A binder for this site has to cover mixed chemistry: aromatic and aliphatic side chains on helices and strands, bordered by loops that carry both positive and negative charges. The target is a bacterial protein containing a chemotaxis phosphatase CheX-like domain, and the binder is a nanobody. Every structure and binding effect described here is computed, not measured.

Target sequence: MALEWEQTLKDVISEVLETMFFAMVEFGESGGRELPFEYESEIHLLNHKGRICISLRVSEEFARMITANFLGVEENQVDDDDLKDSLKELANMVGGGYHALKNDAEWRLGIPGVWRIGPEYMSMNQCVPPLDFAFFGEPAGSAVLNYVPGRVEDREIIPN

Starting nanobody: EVQLVESGGGVVQPGGSLRLSCAASGSISDNATPAWYRQAPGKQRELVALIPPNGNTKSADSVKGRFTISRVNAKDTVYLQMNSLRPEDTALYYCYMFEILLLDVEEYWGQGTLVTVSS

Structure prediction before any mutation:
């Protein structure tokens, strides 16, 4: 049962990366090497009890390549704003894909965020084992699905 | 269906130690994430520490280095070792756990155990 969400998230990420960013990735096998990830994007699914957080960490190299693919430009033409906007769209599409599977009016898709991260950055994304993925055998990124109880925003919702 | 029962709370002097225990009424899934939350009077409930299935714990900055969460899989028991206690650690401590499922999130709260740090 827990494995269904894991495989589902992998499938959504693969589909979005392949169809919208023209990148095919492989989960779980990185050859044992780790590269620093320099960006994190995040999207939330919210309900009355809390929020599901989907976080995607990617290397700058992978982010630049998929952004160039997404925009139809050369990598050296990608600036930081382009890269961040592209990573927000990636998070939005992944969140949207996962949200559609829930098909539940109680869950709402939030607004994606993105930021640059350093090597000392730690987040709540350690609540569930990360789903590491590689591009042509090189580590490209990592996805985490997390849950935070309680509301971040007080939104009025019709009582039970 | 699963009930969480905390124990180990009490009154302790500053600098002292306590070990909180949380027992589940049934088997805890290997994929669940246990955690401890606390709520001081007049404050919002805050995360203290959690231990995800991969064992890589996370603690609030205010307790980092002083509190340690652990899990004993064979006993379905979660612990919070609290060292170098300070008056600001006075709070009602709640055991919590959750598991993300494809279609929902299962979560459980304990009723809490009181920790009072005072001279």
């Amino acid at each position: 049962m827990a494995l269904e969400w894991e495989q589902t998230l992998k499938d959504v990420i693969s589909e979005v990366l392949e169809t919208m960013f023209f990148a095919m990735v492989e989960f779980g096998e990185s050859g044992g090497r780790e590269l620093p990830f320099e960006y994190e994007s995040e999207i939330h699914l919210l309900n009355h009890k809390g929020r599901i957080c989907i976080s995607l960490r990617v290397s700058e190299e992978f982010a630049r390549m998929i952004t160039a693919n997404f925009l139809g430009v050369e990598e050296n033409q990608v600036d930081d704003d382009d890269l961040k906007d592209s990573l927000k769209e990636l998070a939005n599409m992944v969140g949207g894909g996962y949200h559609a599977l829930k098909n539940d009016a109680e869950w709402r898709l939030g607004i994606p965020g993105v930021w640059r991260i350093g090597p000392e950055y730690m987040s709540m994304n350690q609540c569930v084992p990360p789903l590491d993925f590689a591009f042509f055998g090189e580590p490209a990124g990592s996805a985490v699905l997390n849950y935070v109880p309680g509301r971040v925003e007080d939104r009025e919702i019709i009582p039970n | 269906e699963v009930q969480l029962v905390e124990s180990g709370g009490g009154v302790v002097q500053p600098g002292g130690s306590l070990r909180l225990s949380c027992a589940a009424s049934g088997s805890i899934s290997d994929n669940a994430t246990p955690a401890w939350y606390r709520q001081a009077p007049g404050k919002q409930r805050e995360l203290v520490a959690l231990i995800p299935p991969n064992g890589n714990t996370k603690s609030a900055d205010s307790v980092k280095g002083r509190f340690t969460i652990s899990r004993v899989n064979a006993k379905d028991t979660v612990y919070l070792q609290m060292n170098s206690l300070r008056p600001e650690d006075t709070a009602l401590y709640y055991c919590y756990m959750f598991e993300i499922l494809l279609l929902d999130v299962e979560e459980y709260w304990g009723q809490g155990t009181l920790v009072t740090v005072s001279s």

Residues are numbered sequentially along each chain, not by an antibody scheme. Each variant is compared with the parent sequence, the best design up to that point, and all mutations are in the binder.

What happens with alanine in place of Pro52 and glycine in place of Lys58, both in CDR2?

Prediction: Computed binding goes up, and this variant becomes the parent sequence. Pro52 lies against target Cys127 and Lys58 against target Met124, whereas alanine only grazes Cys127 and Val128, and glycine makes no lasting contact. The nanobody shifts and gains three framework contacts: Tyr37 packs against target Val152, Arg45 forms a backbone hydrogen bond with target Glu153, and Glu46 forms a salt bridge with target Arg155. Trimming CDR2 may give it room to settle this way.

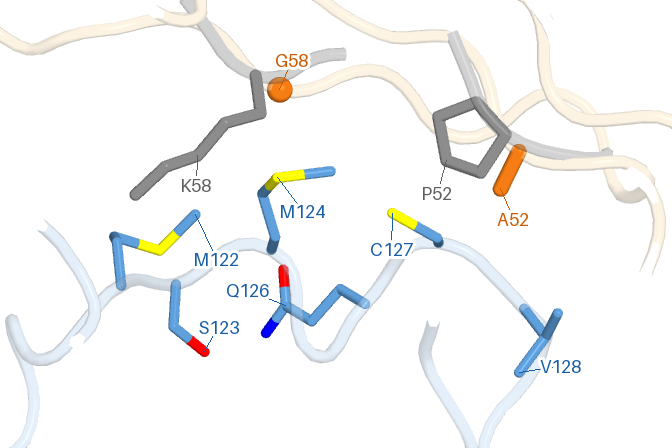
Alanine in place of Pro52 and glycine in place of Lys58 near target Met124, Cys127 and Val128, with old side chains gray, new ones orange and target residues blue. These views use one predicted model apiece and draw its polar contacts as dashes; a bond that most other predictions lack is treated as absent in the text.

How does the design fare with valine in place of Leu50 in CDR2 and leucine in place of Val105 in CDR3?

Prediction: The calculation strongly disfavors the pair. In the parent, Leu50 rests on target Met124, and Val105 on target Ile52, Trp107 and Tyr147. The variant has no reliable docked arrangement, so its contacts cannot be read. Both mutations preserve hydrophobicity, which suggests that shape matters at one or both positions.

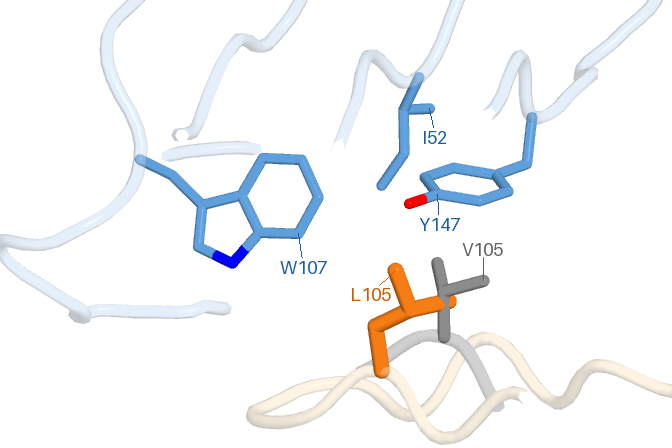
Leucine in place of Val105, with target Ile52, Trp107 and Tyr147.

What about threonine in place of Asn56 in CDR2, with glycine in place of Glu107 in CDR3?

Prediction: Computed binding falls sharply. Thr56 reaches target Pro129, where asparagine has no steady partner, but glycine gives up the hydrogen bond and packing that Glu107 makes with target Tyr147. The nanobody moves and loses the three new framework contacts. Removing the glutamate is a plausible cause, though it is not tested alone.

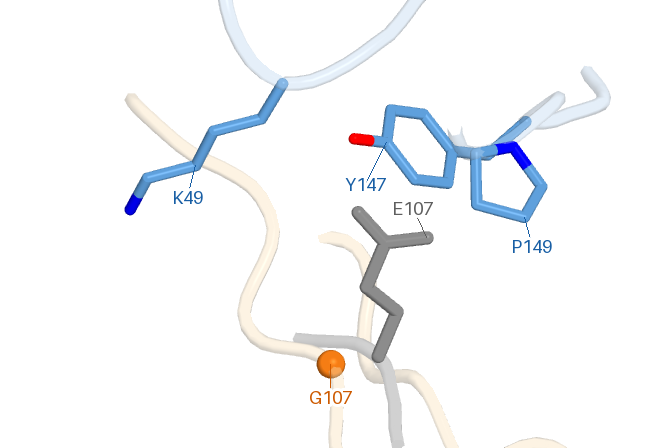
Glycine in place of Glu107, with target Lys49, Tyr147 and Pro149.

What is the effect of glycine in place of Asn31 in CDR1 and phenylalanine in place of Leu102 in CDR3?

Prediction: The calculation sees little difference, and the parent stays. Glycine drops the contact with target Leu3. Leu102 lies against target Glu4, Trp5, Thr8 and Tyr98 and makes a backbone hydrogen bond to Lys102, while phenylalanine meets just Thr8 and Leu101. Neither original side chain appears essential.

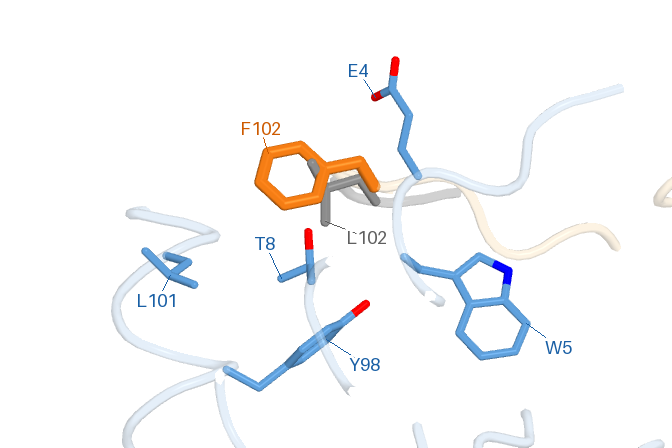
Phenylalanine in place of Leu102, with target Trp5, Thr8, Tyr98 and Leu101.

Does anything change with aspartate in place of both Asn54 in CDR2 and Glu107?

Prediction: Computed binding holds about level. Asp54 keeps the packing on target Pro129 and adds a salt bridge to target Arg33. Asp107, one carbon shorter than glutamate, loses the hydrogen bond to target Tyr147 and only brushes that ring and Pro149. A gain may offset a loss, or keeping an acid at 107 may be enough.

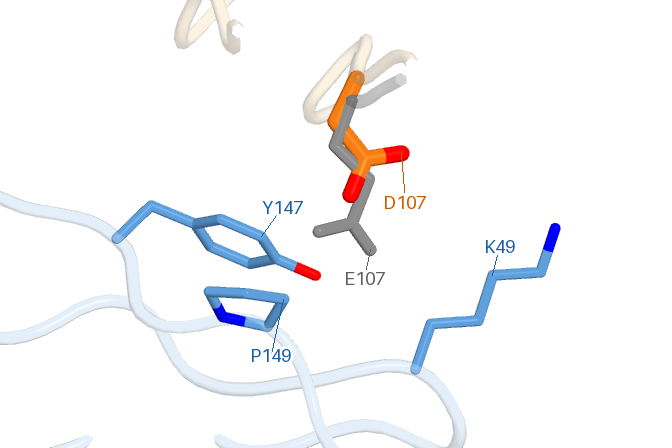
Aspartate in place of Glu107, with target Lys49, Tyr147 and Pro149.

What comes of tyrosine in place of Leu102 and glutamate in place of Asp104, both in CDR3?

Prediction: The pair is computed to be roughly neutral. Tyrosine trades the leucine's contacts with target Glu4 and Trp5 for hydrogen bonds with target Tyr98, and packs against Thr8, Tyr98 and Lys102. Asp104 sits near the like charge of target Glu106, while glutamate has no steady partner. Neither the new bonds nor the relieved repulsion brings a net predicted gain.

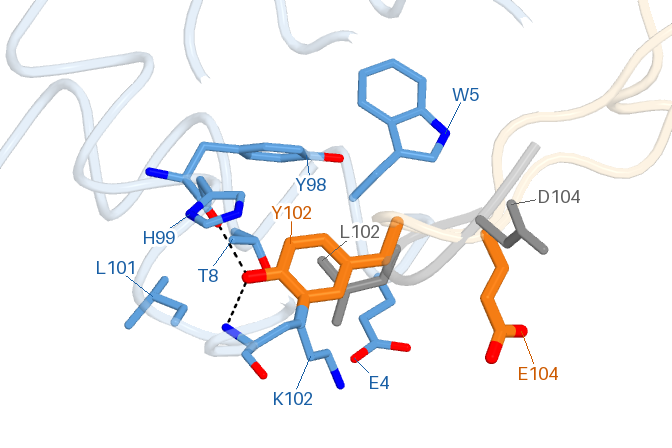
Tyrosine in place of Leu102 and glutamate in place of Asp104, with target Thr8, Tyr98 and Lys102.

How does CDR3 respond to histidine in place of Ile100 and glycine in place of Leu102?

Prediction: The calculation favors this variant, and it becomes the parent sequence. Ile100 touches target Trp5, Leu145, Asn146 and Tyr147, of which histidine keeps only Trp5. Gly102 barely reaches target Glu4 and Trp5, but neighboring Leu103 now packs against those two and Thr8. Glycine's flexibility may let the loop present this other leucine to the helix, although histidine's share cannot be separated.

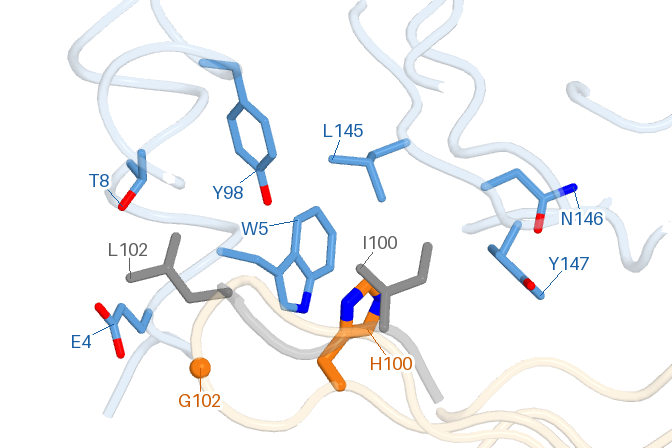
Histidine in place of Ile100 and glycine in place of Leu102, with target Glu4, Trp5, Thr8 and Tyr147.

What follows from glutamate in place of Asn31, with isoleucine in place of Tyr96 in CDR3?

Prediction: The combination is computed to be highly unfavorable. Glu31 hardly touches target Leu3, which asparagine packs against, and Ile96 loses the tyrosine's contact with target Pro149. Binder Phe98 picks up Pro149 and Glu107 meets target Lys49, but the framework contacts with target Val152, Glu153 and Arg155 disappear. Aromatic rings stack well on proline, and the Leu3 contact seemed dispensable earlier, so losing Tyr96 is the likelier cause.

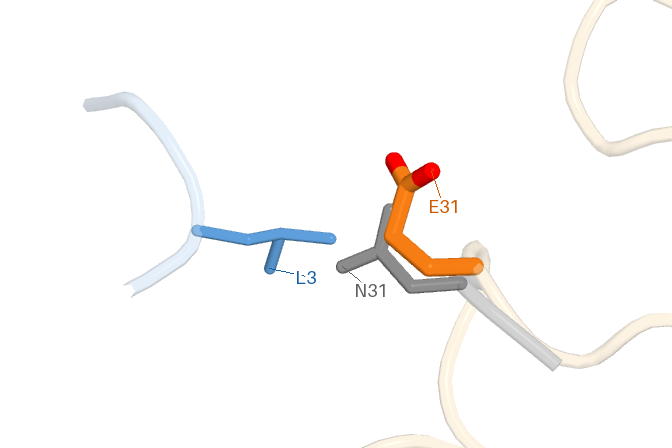
Glutamate in place of Asn31, with target Leu3.

And with valine in place of His100 and asparagine in place of Leu103, both in CDR3?

Prediction: Computed binding drops steeply. Valine keeps target Trp5 and adds Leu145. Leu103, however, nestles among target Glu4, Trp5, Thr8, Tyr98, Leu101 and Lys102, with a backbone hydrogen bond to the last, and asparagine only skims Leu101, Lys102 and Asp104. Binder Asp104 also loses its salt bridge to target Lys102, and binder Lys64 its hydrogen bond to the target Pro159 backbone. A polar amide is probably a poor filler for this largely nonpolar hollow.

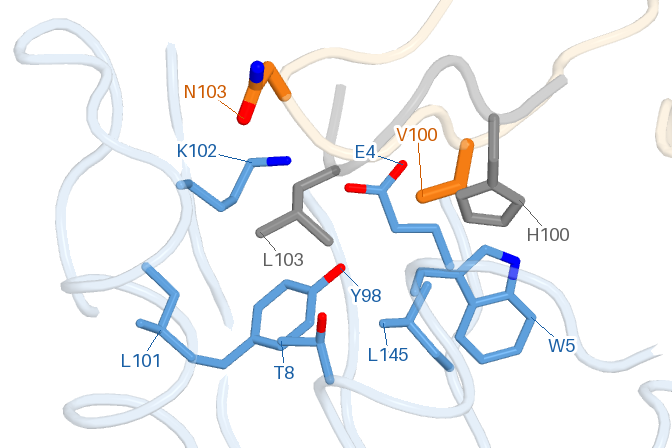
Asparagine in place of Leu103 and valine in place of His100, with target Trp5, Tyr98, Leu101 and Lys102.

What does leucine do in place of both Asn31 and Gly58?

Prediction: Computed binding goes down. Leu31 packs on target Leu3 as asparagine does. Where glycine lightly touches target Cys127 and the tail from Ile157 to Asn160, Leu58 presses against Met124, Cys127, Ile157 and Pro159. Binder Leu50 and Ala52 gain target Cys127, while Asn54 loses Pro129. The added contacts do not explain the decline, though bulk at 58 may displace CDR2.

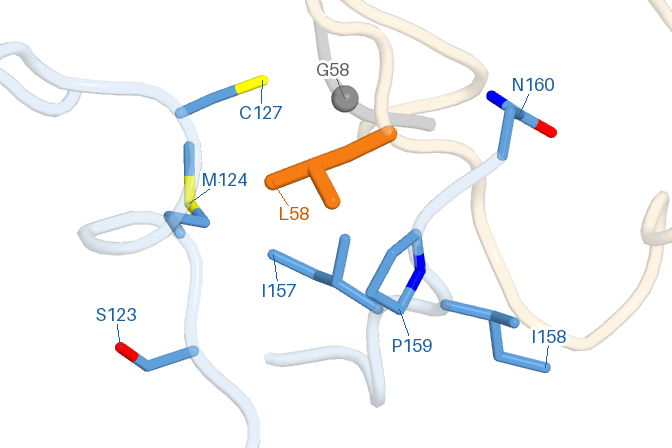
Leucine in place of Gly58, with target Met124, Cys127, Ile157 and Pro159.

What results from glycine in place of Asn54 and aspartate in place of Gly58?

Prediction: Computed binding is essentially unchanged, so the parent stays. Gly54 lets go of target Pro129, while Asp58 and binder Ala52 settle against target Cys127. The framework contacts with target Val152, Glu153 and Arg155 are lost here too, so their loss need not bring a net predicted penalty.

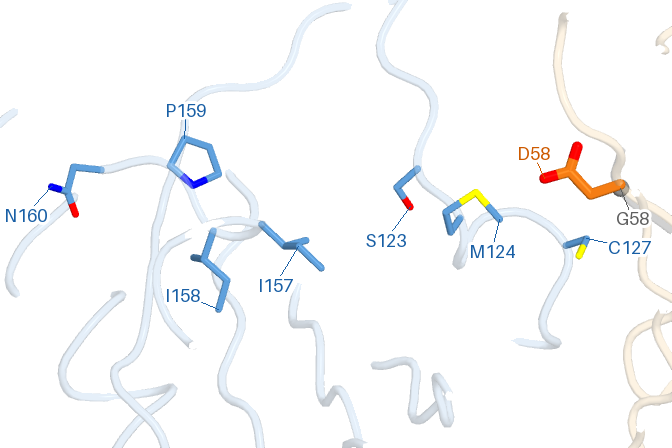
Aspartate in place of Gly58, with target Met124, Cys127 and Ile157.

How about glutamine in place of Asp104 and methionine in place of Glu107?

Prediction: This variant is heavily disfavored by the calculation. In the parent, Asp104 forms a salt bridge with target Lys102, despite lying near target Asp104, and Glu107 packs on target Tyr147. With both acids neutralized, no dependable complex emerges. One or both charges may help position CDR3.

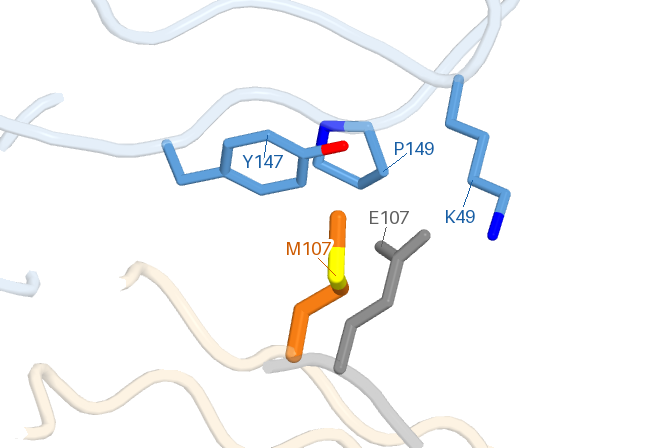
Methionine in place of Glu107, with target Lys49, Tyr147 and Pro149.

What happens in CDR2 with lysine in place of Leu50 and tyrosine in place of Asn54?

Prediction: The pair is computed to be unfavorable. Lysine leaves the leucine's partner, target Met124, for Ile157, while Tyr54 keeps the contact with target Pro129. Binder Arg45 gains target Val152, but Lys64 loses its hydrogen bond to Pro159. A charged side chain may suit these nonpolar neighbors less well than leucine does.

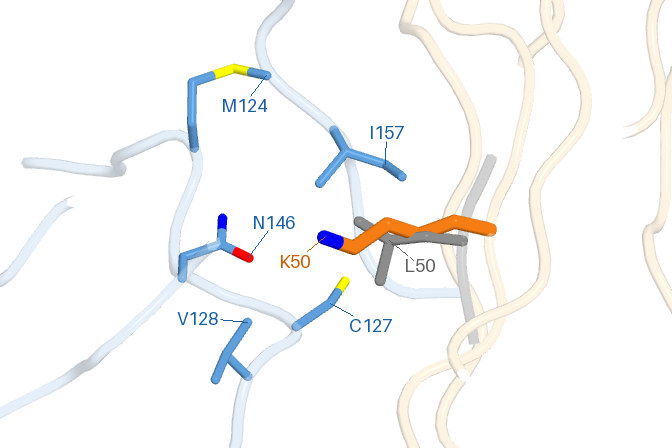
Lysine in place of Leu50, with target Met124, Cys127 and Ile157.

What is the outcome of glycine in place of Asn54 and isoleucine in place of Val105?

Prediction: Computed binding rises, making this the parent sequence. Gly54 again gives up target Pro129, and binder Ala52 packs on target Cys127. Isoleucine has the same partners as valine, target Ile52 and Tyr147. It keeps valine's branch next to the backbone, which leucine lacks, and its extra carbon may fill the space better. Gly54 also appeared in a neutral variant, which points toward isoleucine without isolating it.

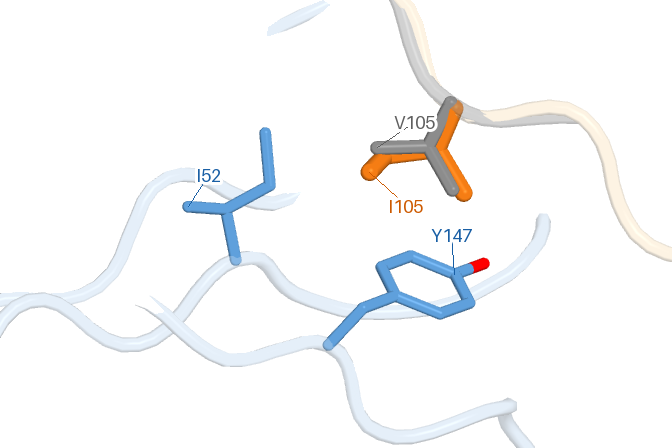
Isoleucine in place of Val105, with target Ile52 and Tyr147.

How does the design take histidine in place of Gly58 and tryptophan in place of Glu107?

Prediction: Computed binding goes down by a wide margin. The calculation cannot place this variant with confidence. Rings replace both a glycine lying close to the target's tail and a glutamate hydrogen-bonded to target Tyr147, so crowding or the lost acid could be responsible.

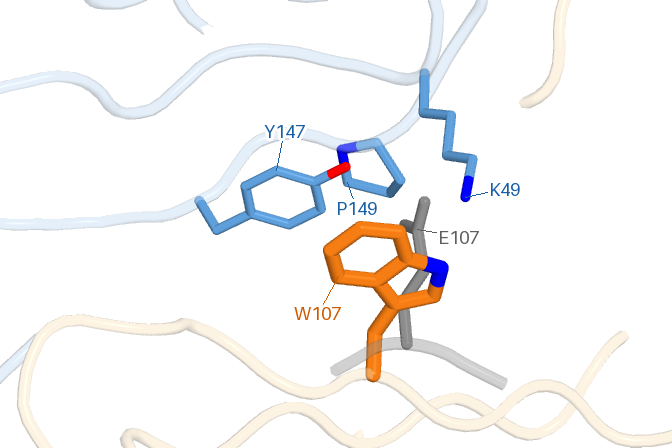
Tryptophan in place of Glu107, with target Lys49, Tyr147 and Pro149.

The best design overall carries Ala52, Gly54, Gly58, His100, Gly102 and Ile105. Its predicted binding is far better than that of the starting nanobody, and its interface is modelled with confidence.

Final sequence: EVQLVESGGGVVQPGGSLRLSCAASGSISDNATPAWYRQAPGKQRELVALIAPGGNTGSADSVKGRFTISRVNAKDTVYLQMNSLRPEDTALYYCYMFEHLGLDIEEYWGQGTLVTVSS

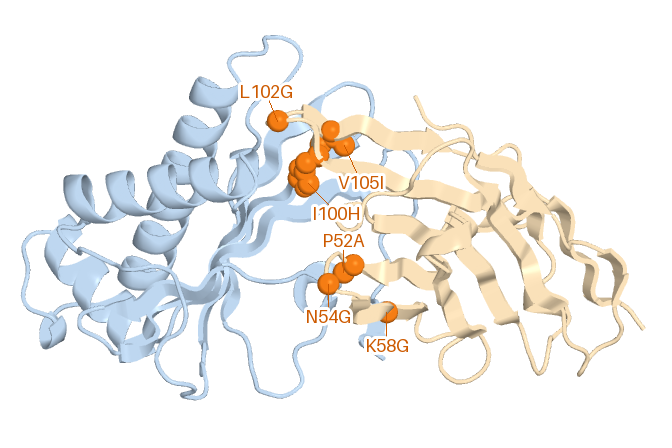
The whole final complex, with the target pale blue, the binder pale orange and side chains that differ from the start as orange spheres.

Because every variant pairs two mutations, preferences at single positions are inferences. In CDR3, the predictions favor leucine at 103 in the hollow by target Trp5, Tyr98 and Leu101, alongside Gly102 and His100. They favor isoleucine at 105 against target Ile52 and Tyr147, an aromatic ring at 96 on target Pro149, and acids at 104 and 107, near target Lys102 and Tyr147 respectively. In CDR2, they favor leucine at 50 against target Met124 and small residues at 52, 54 and 58. The framework extends the interface along the target's tail, including the salt bridge from binder Glu46 to target Arg155.

The calculation argues against bulk at 58, a polar residue at 103, valine or lysine at 50, leucine at 105, and loss of the ring at 96 or the acid at 107. Extra contacts alone do not reliably raise predicted binding to this target.